# Designing a minibinder for a flavodoxin-like domain protein

The target is a bacterial protein that contains a flavodoxin-like domain.

Target sequence: MPVDIIAPSHGLIWRQNPQLIVNLYKKWAEYATGPTEAGITLIYGSMYGNTENMMNAVAQGISPTGVPLEIFDAARTHVSHILPSLWTKAGVMIGAPTYEGTLFPPMAQVLEMAALKRVLNKKIAYFGSYGWSGGALKHLQKIVEPVKWELVDSFEFVGKPSDEDLRKGKEFGAAFAELIKAQG

The binder is a 68-residue miniprotein that faces it with two helices and an N-terminal loop.

Starting design: SHHHHYNLTPEQREELEWMLQGLQIMAAQIRRRLAAIGPHNDPEKYARLQKRLQGIEDFIEELRDVLQ

In silico complex, binder last:
């Protein structure tokens, strides 16, 4: 169940001074409305290495643009180490496979926490192994809807990426980086 | 001067400390942008960023007061 940007988070109850937290979240929404840097936070999750191979191709597309890039492994990185990048960078590149019809669970957990911490107004792109329409990508969009992240591009591939898939992934990364750069 | 102490649980304190950390990081980045622009090259953008920075700095002060 999404929580709007004024309400307290689901797991945190404010029994004393409830108006205090409402006022603080209103100020957060006012002053934390956008990024402070035209850069990219890349978060990836990989079960079998296929998404990691694509992540490397995507990063190779971003690198020549000069856009600042930080890369995090969702399964091995606590969200507290990712949040500083998310608070300042304009773009989020999300790479994860579909797992049983939904977004890879370690990635979902990171994104849910970012939404609970009110990381607002990101432009995002998604890449991952091919799944059913409305699987991983649909789940991702539901998680980030309360914080108004805008999906601007997506790229899906099947299983182990071919050389053509990797070339397209490089182009995909470059295109997203140029979009982020133009907005800085 | 004016001090109000809230009885924050550890979880409530952690939430506000995350908010404070985010604002501090954003303020630092805005200061770097202001230094790179300079007041003469784009005065309207410089003024808008200064206003945003002032709002963030005022909010940081409020959070510090709550966290005392």
């Amino acid at each position: 169940m999404p929580v709007d940007i004024i309400a307290p988070s689901h797991g945190l109850i404010w029994r004393q001074n409830p108006q205090l937290i409402v006022n603080l979240y209103k100020k957060w929404a006012e002053y934390a409305t956008g990024p402070t840097e035209a850069g990219i936070t890349l978060i990836y999750g990989s079960m079998y290495g296929n998404t990691e191979n694509m992540m490397n191709a995507v990063a190779q597309g971003i690198s020549p643009t000069g856009v600042p890039l930080e890369i995090f492994d969702a399964a091995r990185t606590h969200v507290s180490h990712i949040l500083p990048s998310l608070w300042t960078k304009a773009g989020v590149m999300i790479g994860a496979p579909t797992y049983e019809g939904t977004l890879f669970p370690p990635m979902a957990q990171v994104l849910e926490m970012a939404a609970l911490k009110r990381v607002l107004n990101k432009k995002i792109a998604y890449f991952g192994s091919y799944g059913w329409s409305g699987g991983a990508l649909k789940h991702l969009q539901k998680i980030v809807e309360p914080v108004k992240w805008e999906l601007v591009d997506s790229f899906e591939f099947v299983g182990k990426p071919s050389d053509e898939d990797l070339r397209k992934g490089k182009e995909f990364g470059a295109a997203f980086a140029e979009l982020i750069k133009a907005q800085g | 001067s004016h001090h109000h102490h809230y009885n924050l649980t550890p979880e409530q304190r952690e939430e506000l400390e995350w908010m404070l950390q985010g604002l501090q990081i954003m303020a630092a980045q805005i200061r770097r942008r202001l230094a790179a622009i300079g007041p003469h090259n784009d005065p309207e953008k410089y003024a808008r960023l200064q206003k945003r920075l002032q709002g963030i700095e005022d909010f940081i002060e409020e959070l510090r007061d709550v966290l005392q």

The site is mostly helical, taking in target residues L12 and I13, much of the stretch from L20 to A32, several positions from S80 to T88, and K117, with loops around the edges.

All structures and outcomes are computed rather than measured, with each mutation's effect inferred from how a model scores the predicted interface. Every step mutates the working design, the best binder so far, and is compared with it.

## Step 1: G22L

What happens when a leucine replaces this glycine in binder helix 1?

Result: Computed binding goes down sharply. G22 only grazes target W28 and W87, while leucine presses against both and P84. However, binder W18, Q21 and I25 all lose contact with target W87, suggesting that leucine crowds its neighbors away. The starting design stays.

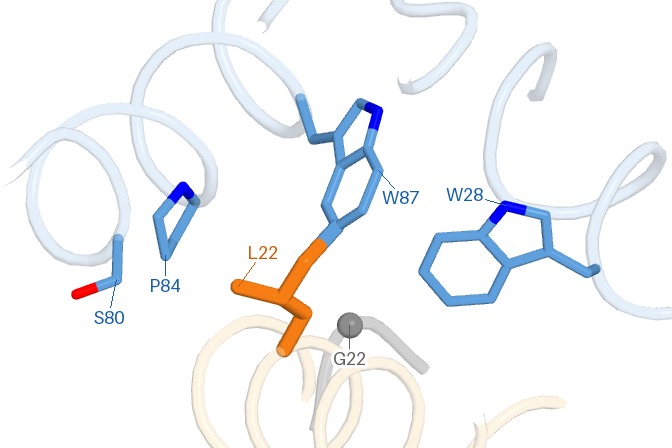
G22L near target W28, S80, P84 and W87, with the old residue gray, the new one orange and target residues blue. Only one of the repeated predictions is pictured each time, with dashes for its possible hydrogen bonds; the description keeps to bonds found in a majority of the models.

## Step 2: F59Y

What does an added hydroxyl do at this position in helix 2?

Result: The predicted effect is strongly negative, and the mutation is dropped. Binder F59 lies among target L24, K27, W28 and Y31. With tyrosine, the binder cannot be placed reliably. A hydroxyl may be costly to bury in these largely nonpolar surroundings.

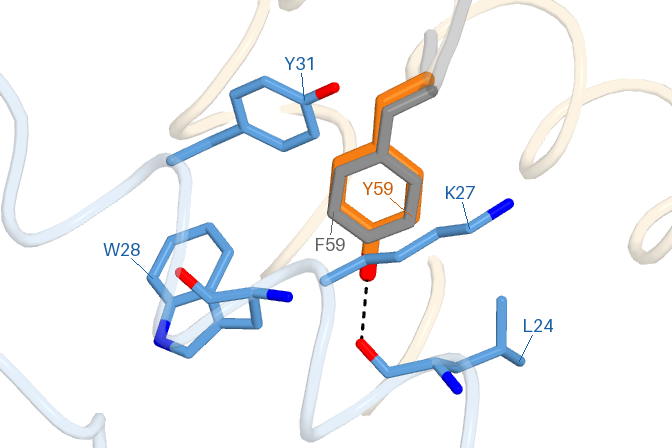
F59Y with target L24, K27, W28 and Y31.

## Step 3: Q12D, G22V and E62M

How do two mutations in helix 1 and one in helix 2 fare together?

Result: Predicted binding is stronger, and this becomes the working design. Binder D12 keeps the contact with target W14 and adds a hydrogen bond. V22 nestles against target W28, P84 and W87, where glycine offered little. M62 trades a salt bridge with target K27 for packing against L24 and K27.

The pose shifts, bringing binder E14 to target H78 and S80, while binder Q21 and I25 leave target W87. Better nonpolar packing is a plausible cause of the gain, but no single mutation can take the credit.

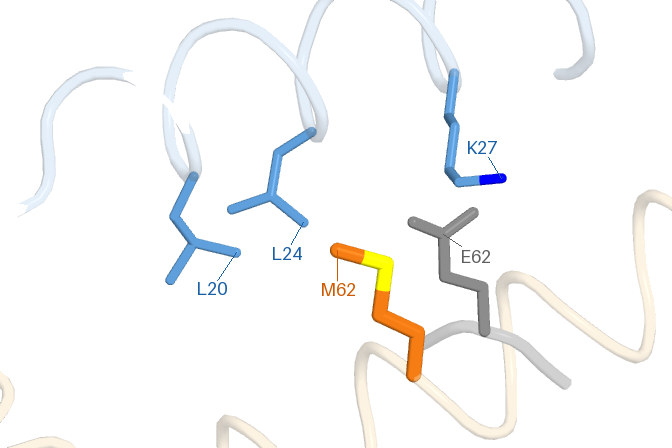
E62M with target L20, L24 and K27.

## Step 4: H5Q, Q21M and Q29R

What follows from changing one loop position and two in helix 1?

Result: The variant is far inferior by the score and is set aside. Binder H5 has no stable contact, Q21 touches target P84, and Q29 hydrogen-bonds to target E37. Arginine could in principle pair with that glutamate, but the variant's modelled pose is too uncertain to reveal which mutation does the harm.

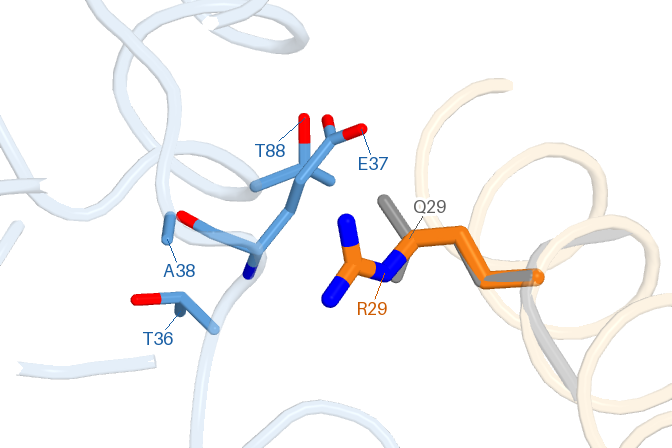
Q29R, overlaid on the working design's pose, with target T36, E37, A38 and T88.

## Step 5: V22A

How does a smaller side chain fare at this helix 1 position?

Result: Computed binding drops steeply, so valine stays. Binder V22 touches target W28, P84 and W87, and with alanine no dependable pose emerges. Since only two methyl groups are removed, they likely fill space that matters to the fit.

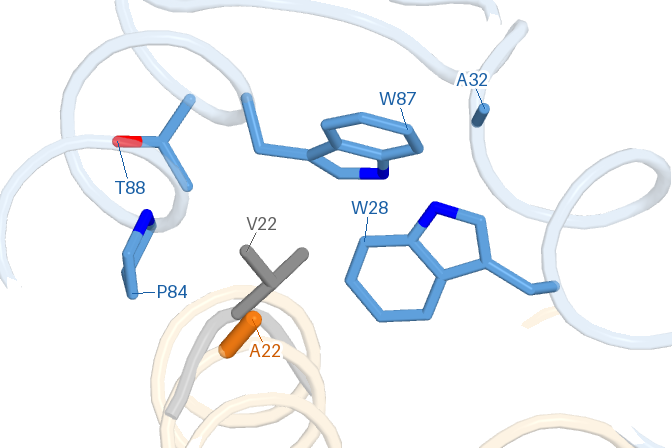
V22A with target W28, A32, P84, W87 and T88.

## Step 6: L23M

What does an unbranched side chain do at the next position in helix 1?

Result: Computed binding goes up, and the mutation joins the working design. Leucine touches only target W28, whereas methionine also reaches Y31 and A32. Binder R52 gains contact with target Y31 too. Methionine's longer, flexible chain probably follows this nonpolar surface more closely.

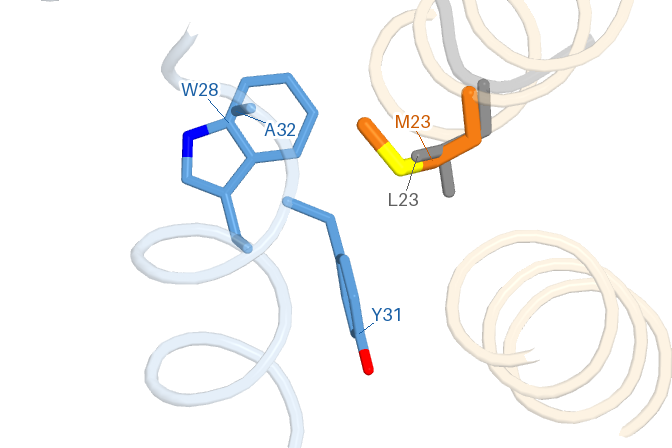
L23M with target W28, Y31 and A32.

## Step 7: N7R

What happens when the N-terminal loop gains a long, positive side chain?

Result: Predicted binding is much weaker, so asparagine stays. Binder N7 rests against target L12, while arginine only brushes L12, I13 and Q16. Binder T9 and D12 gain contacts nearby, but E14 loses target H78 and S80, and E15 loses its salt bridge to target K117. The loop change appears to disturb the start of helix 1.

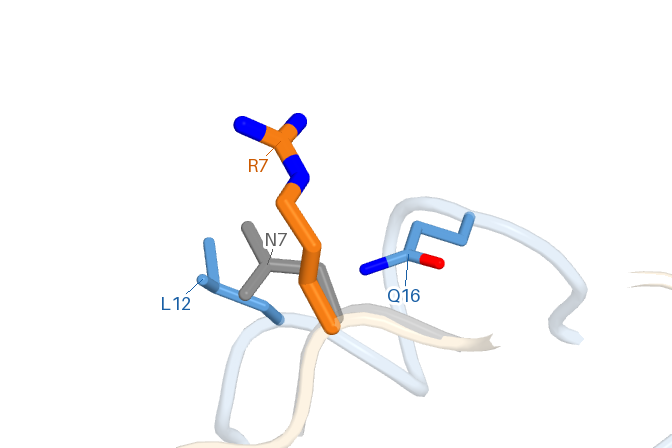
N7R with target L12 and Q16, the old binder overlaid on the new pose.

## Step 8: N7R, V22I and M62H

How does that loop mutation fare alongside a change in each helix?

Result: The predicted effect is negative, and none is kept. Binder R7 touches target L12, and I22 has the same partners as valine. M62 contacts target N23, L24 and K27, but the shorter, more polar histidine retains only L24. Binder E14 again loses its partners, and W18 leaves target P84. Isoleucine's own effect cannot be separated out.

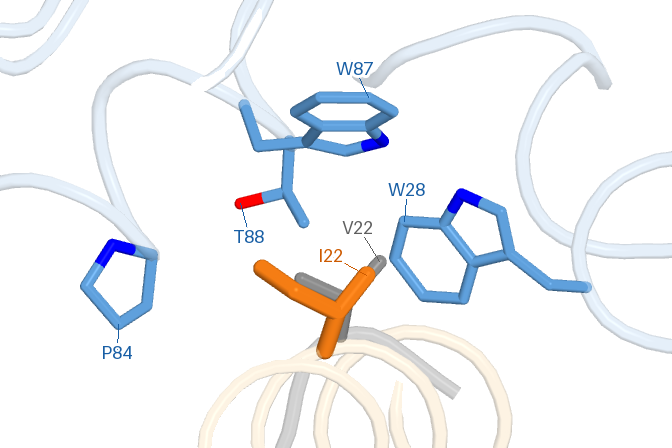
V22I with target W28, P84, W87 and T88.

## Step 9: V22Y

What does an aromatic ring do at position 22 of helix 1?

Result: By the score, tyrosine is far inferior, and valine remains. The ring touches target W28, A32 and W87, and tyrosine hydrogen-bonds to the A32 backbone. Yet binder positions 18 and 22 both lose target P84, and E14 loses its contacts. With the leucine and alanine results, this suggests a space that suits a side chain of about valine's size.

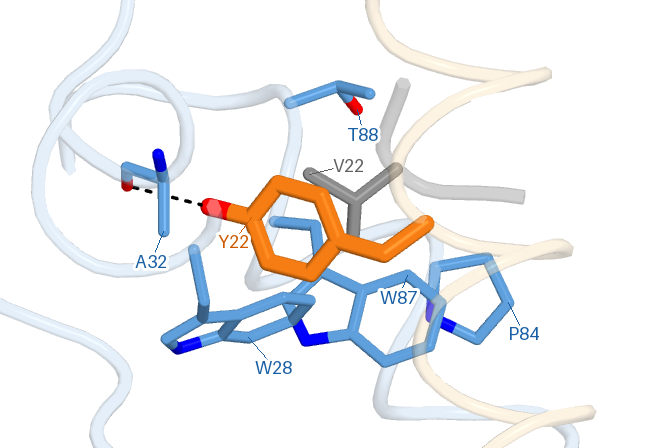
V22Y with target W28, A32, P84, W87 and T88.

## Step 10: W18Q, Q21V and M23W

What if helix 1 loses one tryptophan, gains another and takes a valine between them?

Result: Computed binding falls a long way, and the variant is discarded. Binder W18 spans target W28, L83, P84, W87 and K117; Q21 touches target P84; and M23 covers target W28, Y31 and A32. The variant has no trustworthy pose. Losing W18's broad ring is a likely contributor, though the other mutations may also hurt.

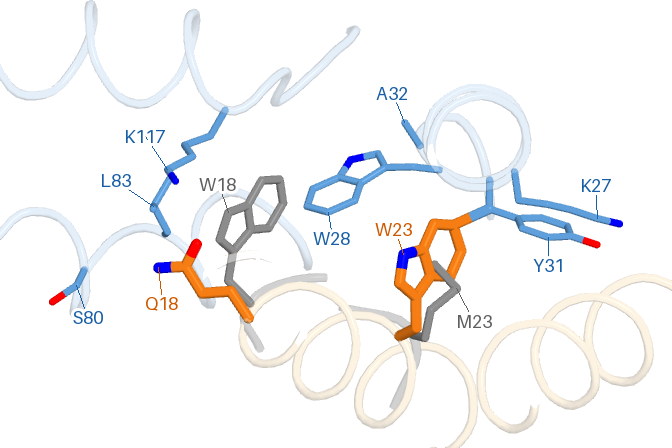
W18Q and M23W with target K27, W28, Y31, A32, S80, L83 and K117.

## Step 11: Q29A

What comes of trimming this side chain farther along helix 1?

Result: The predicted effect is large and negative, so glutamine stays. Binder Q29 now only skims target E37 and T88, and alanine sits against both. Farther away, binder E14 loses its partners and E15 its salt bridge. The local contacts do not explain the drop.

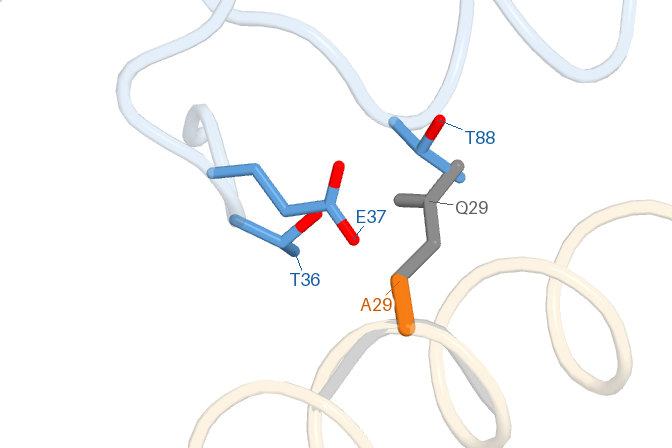
Q29A with target T36, E37 and T88, the old binder overlaid on the new pose.

## Step 12: M19I, V22G and M23L

What happens when two helix 1 positions revert and a third becomes isoleucine?

Result: Predicted binding weakens greatly, and the working design stands. Binder M19, V22 and M23 all touch target W28, with M19 also reaching target Y25. The variant's placement is uncertain. Reshaping three contacts around one ring plausibly undoes the fit, though M19I is never tested alone.

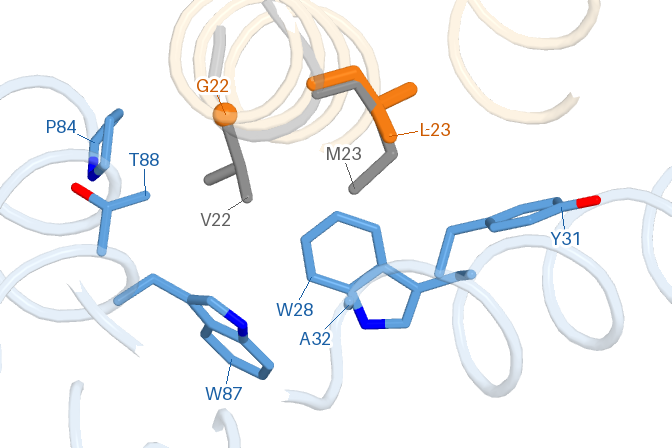
M23L and V22G, overlaid on the working design's pose, with target W28, Y31, A32, P84, W87 and T88.

## Step 13: E14S

How does a short polar residue compare with glutamate early in helix 1?

Result: Computed binding goes down, so glutamate is retained. Binder E14 hydrogen-bonds to target H78 and lies against S80, while serine makes no lasting contact, probably for lack of reach. This drop is smaller than most others in which those contacts vanish, so their loss is unlikely to explain those fully.

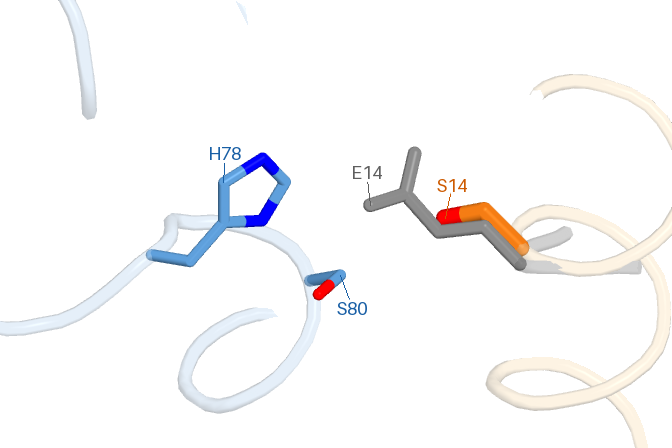
E14S with target H78 and S80.

## Step 14: L63Y

What does tyrosine do in place of this helix 2 leucine?

Result: The variant is greatly inferior by the score and is not kept. Binder L63 meets target L24, a leucine-to-leucine contact. Tyrosine leaves the pose unresolved, perhaps because its rigid ring and hydroxyl fit poorly there.

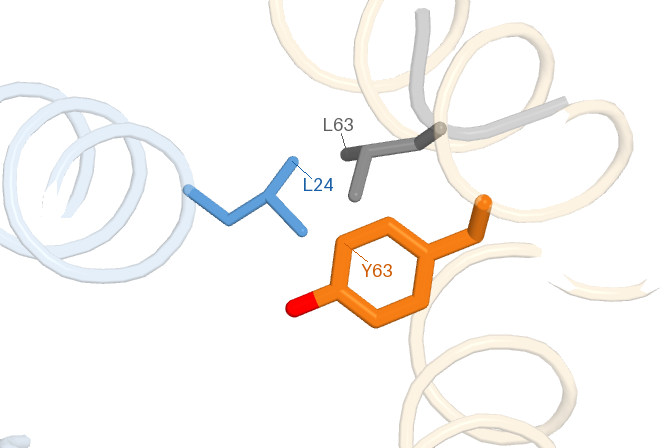
L63Y with target L24.

## Step 15: Y6R, Q29V and F59I

What follows from one mutation each in the loop, helix 1 and helix 2?

Result: The predicted effect is heavily negative, and all three are dropped. Binder Y6 covers target I13 and L20, whereas arginine finds no stable partner. V29 touches target T36 and T88. I59 keeps target K27 and gains Y31, but loses phenylalanine's contacts with L24 and W28. The pose shifts, and binder E15 loses its hydrogen bond to target Y25. Removing two rings from nonpolar surfaces may account for much of the loss.

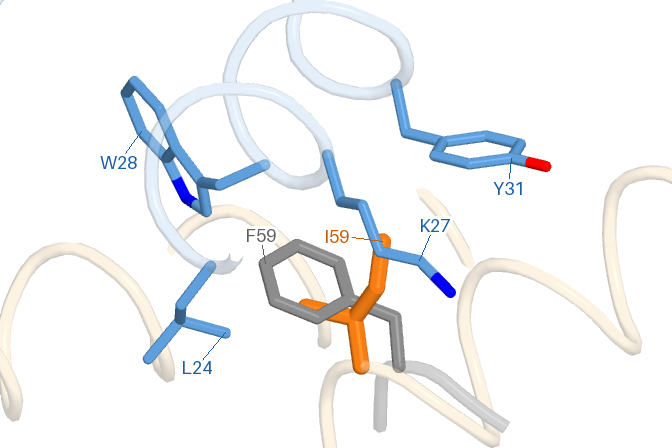
F59I with target L24, K27, W28 and Y31.

## Step 16: W18E, V22G and M62E

How does the binder fare with a glutamate in each helix and glycine restored?

Result: Predicted binding is far weaker, leaving the working design unchanged. Binder E18 forms a salt bridge with target K117 but gives up tryptophan's contacts with W28, L83, P84 and W87. G22 hardly reaches the target's tryptophans, and E62 regains its salt bridge with target K27. The charge pairs apparently cannot repay the lost nonpolar packing.

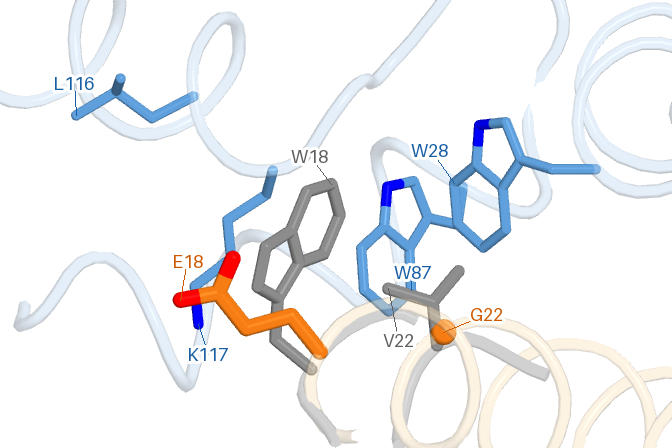
W18E and V22G with target W28, W87, L116 and K117, the old binder overlaid on the new pose.

## The final design

The best design overall comes from step 6 and carries Q12D, G22V, L23M and E62M. Its predicted binding is far stronger than the starting design's, and its interface is modelled with confidence.

Final design: SHHHHYNLTPEDREELEWMLQVMQIMAAQIRRRLAAIGPHNDPEKYARLQKRLQGIEDFIEMLRDVLQ

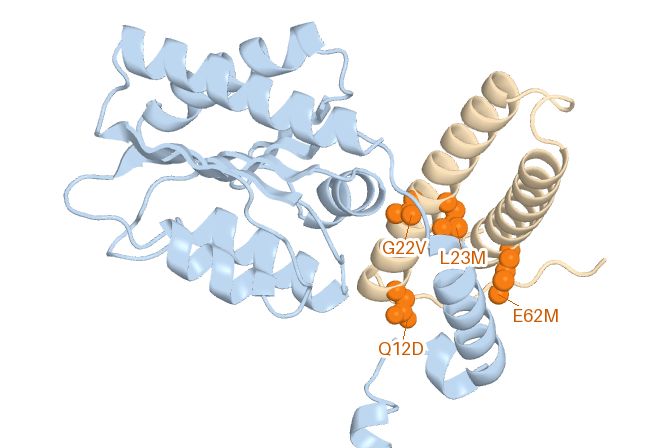
The final complex, with the target pale blue, the binder pale orange and the changed side chains as orange spheres.

## What this target wants

The predictions favor close nonpolar packing around target W28, P84 and W87. On binder helix 1, that means valine at 22 and flexible methionine at 23, both supported by single mutations. W18 and M19 complete this cluster, although they are changed only in combinations.

On helix 2, the predictions favor phenylalanine at 59 and leucine at 63 against target L24, with M62 alongside. Around the edges, they favor keeping binder Y6 and N7 against target L12, I13 and L20, glutamates at 14 and 15 to reach target H78 and K117, and glutamine at 29 for reasons that remain unclear.

They argue against alanine, leucine or tyrosine at binder position 22, tyrosine at 59 or 63, arginine at 7, and trading broad nonpolar contacts for salt bridges.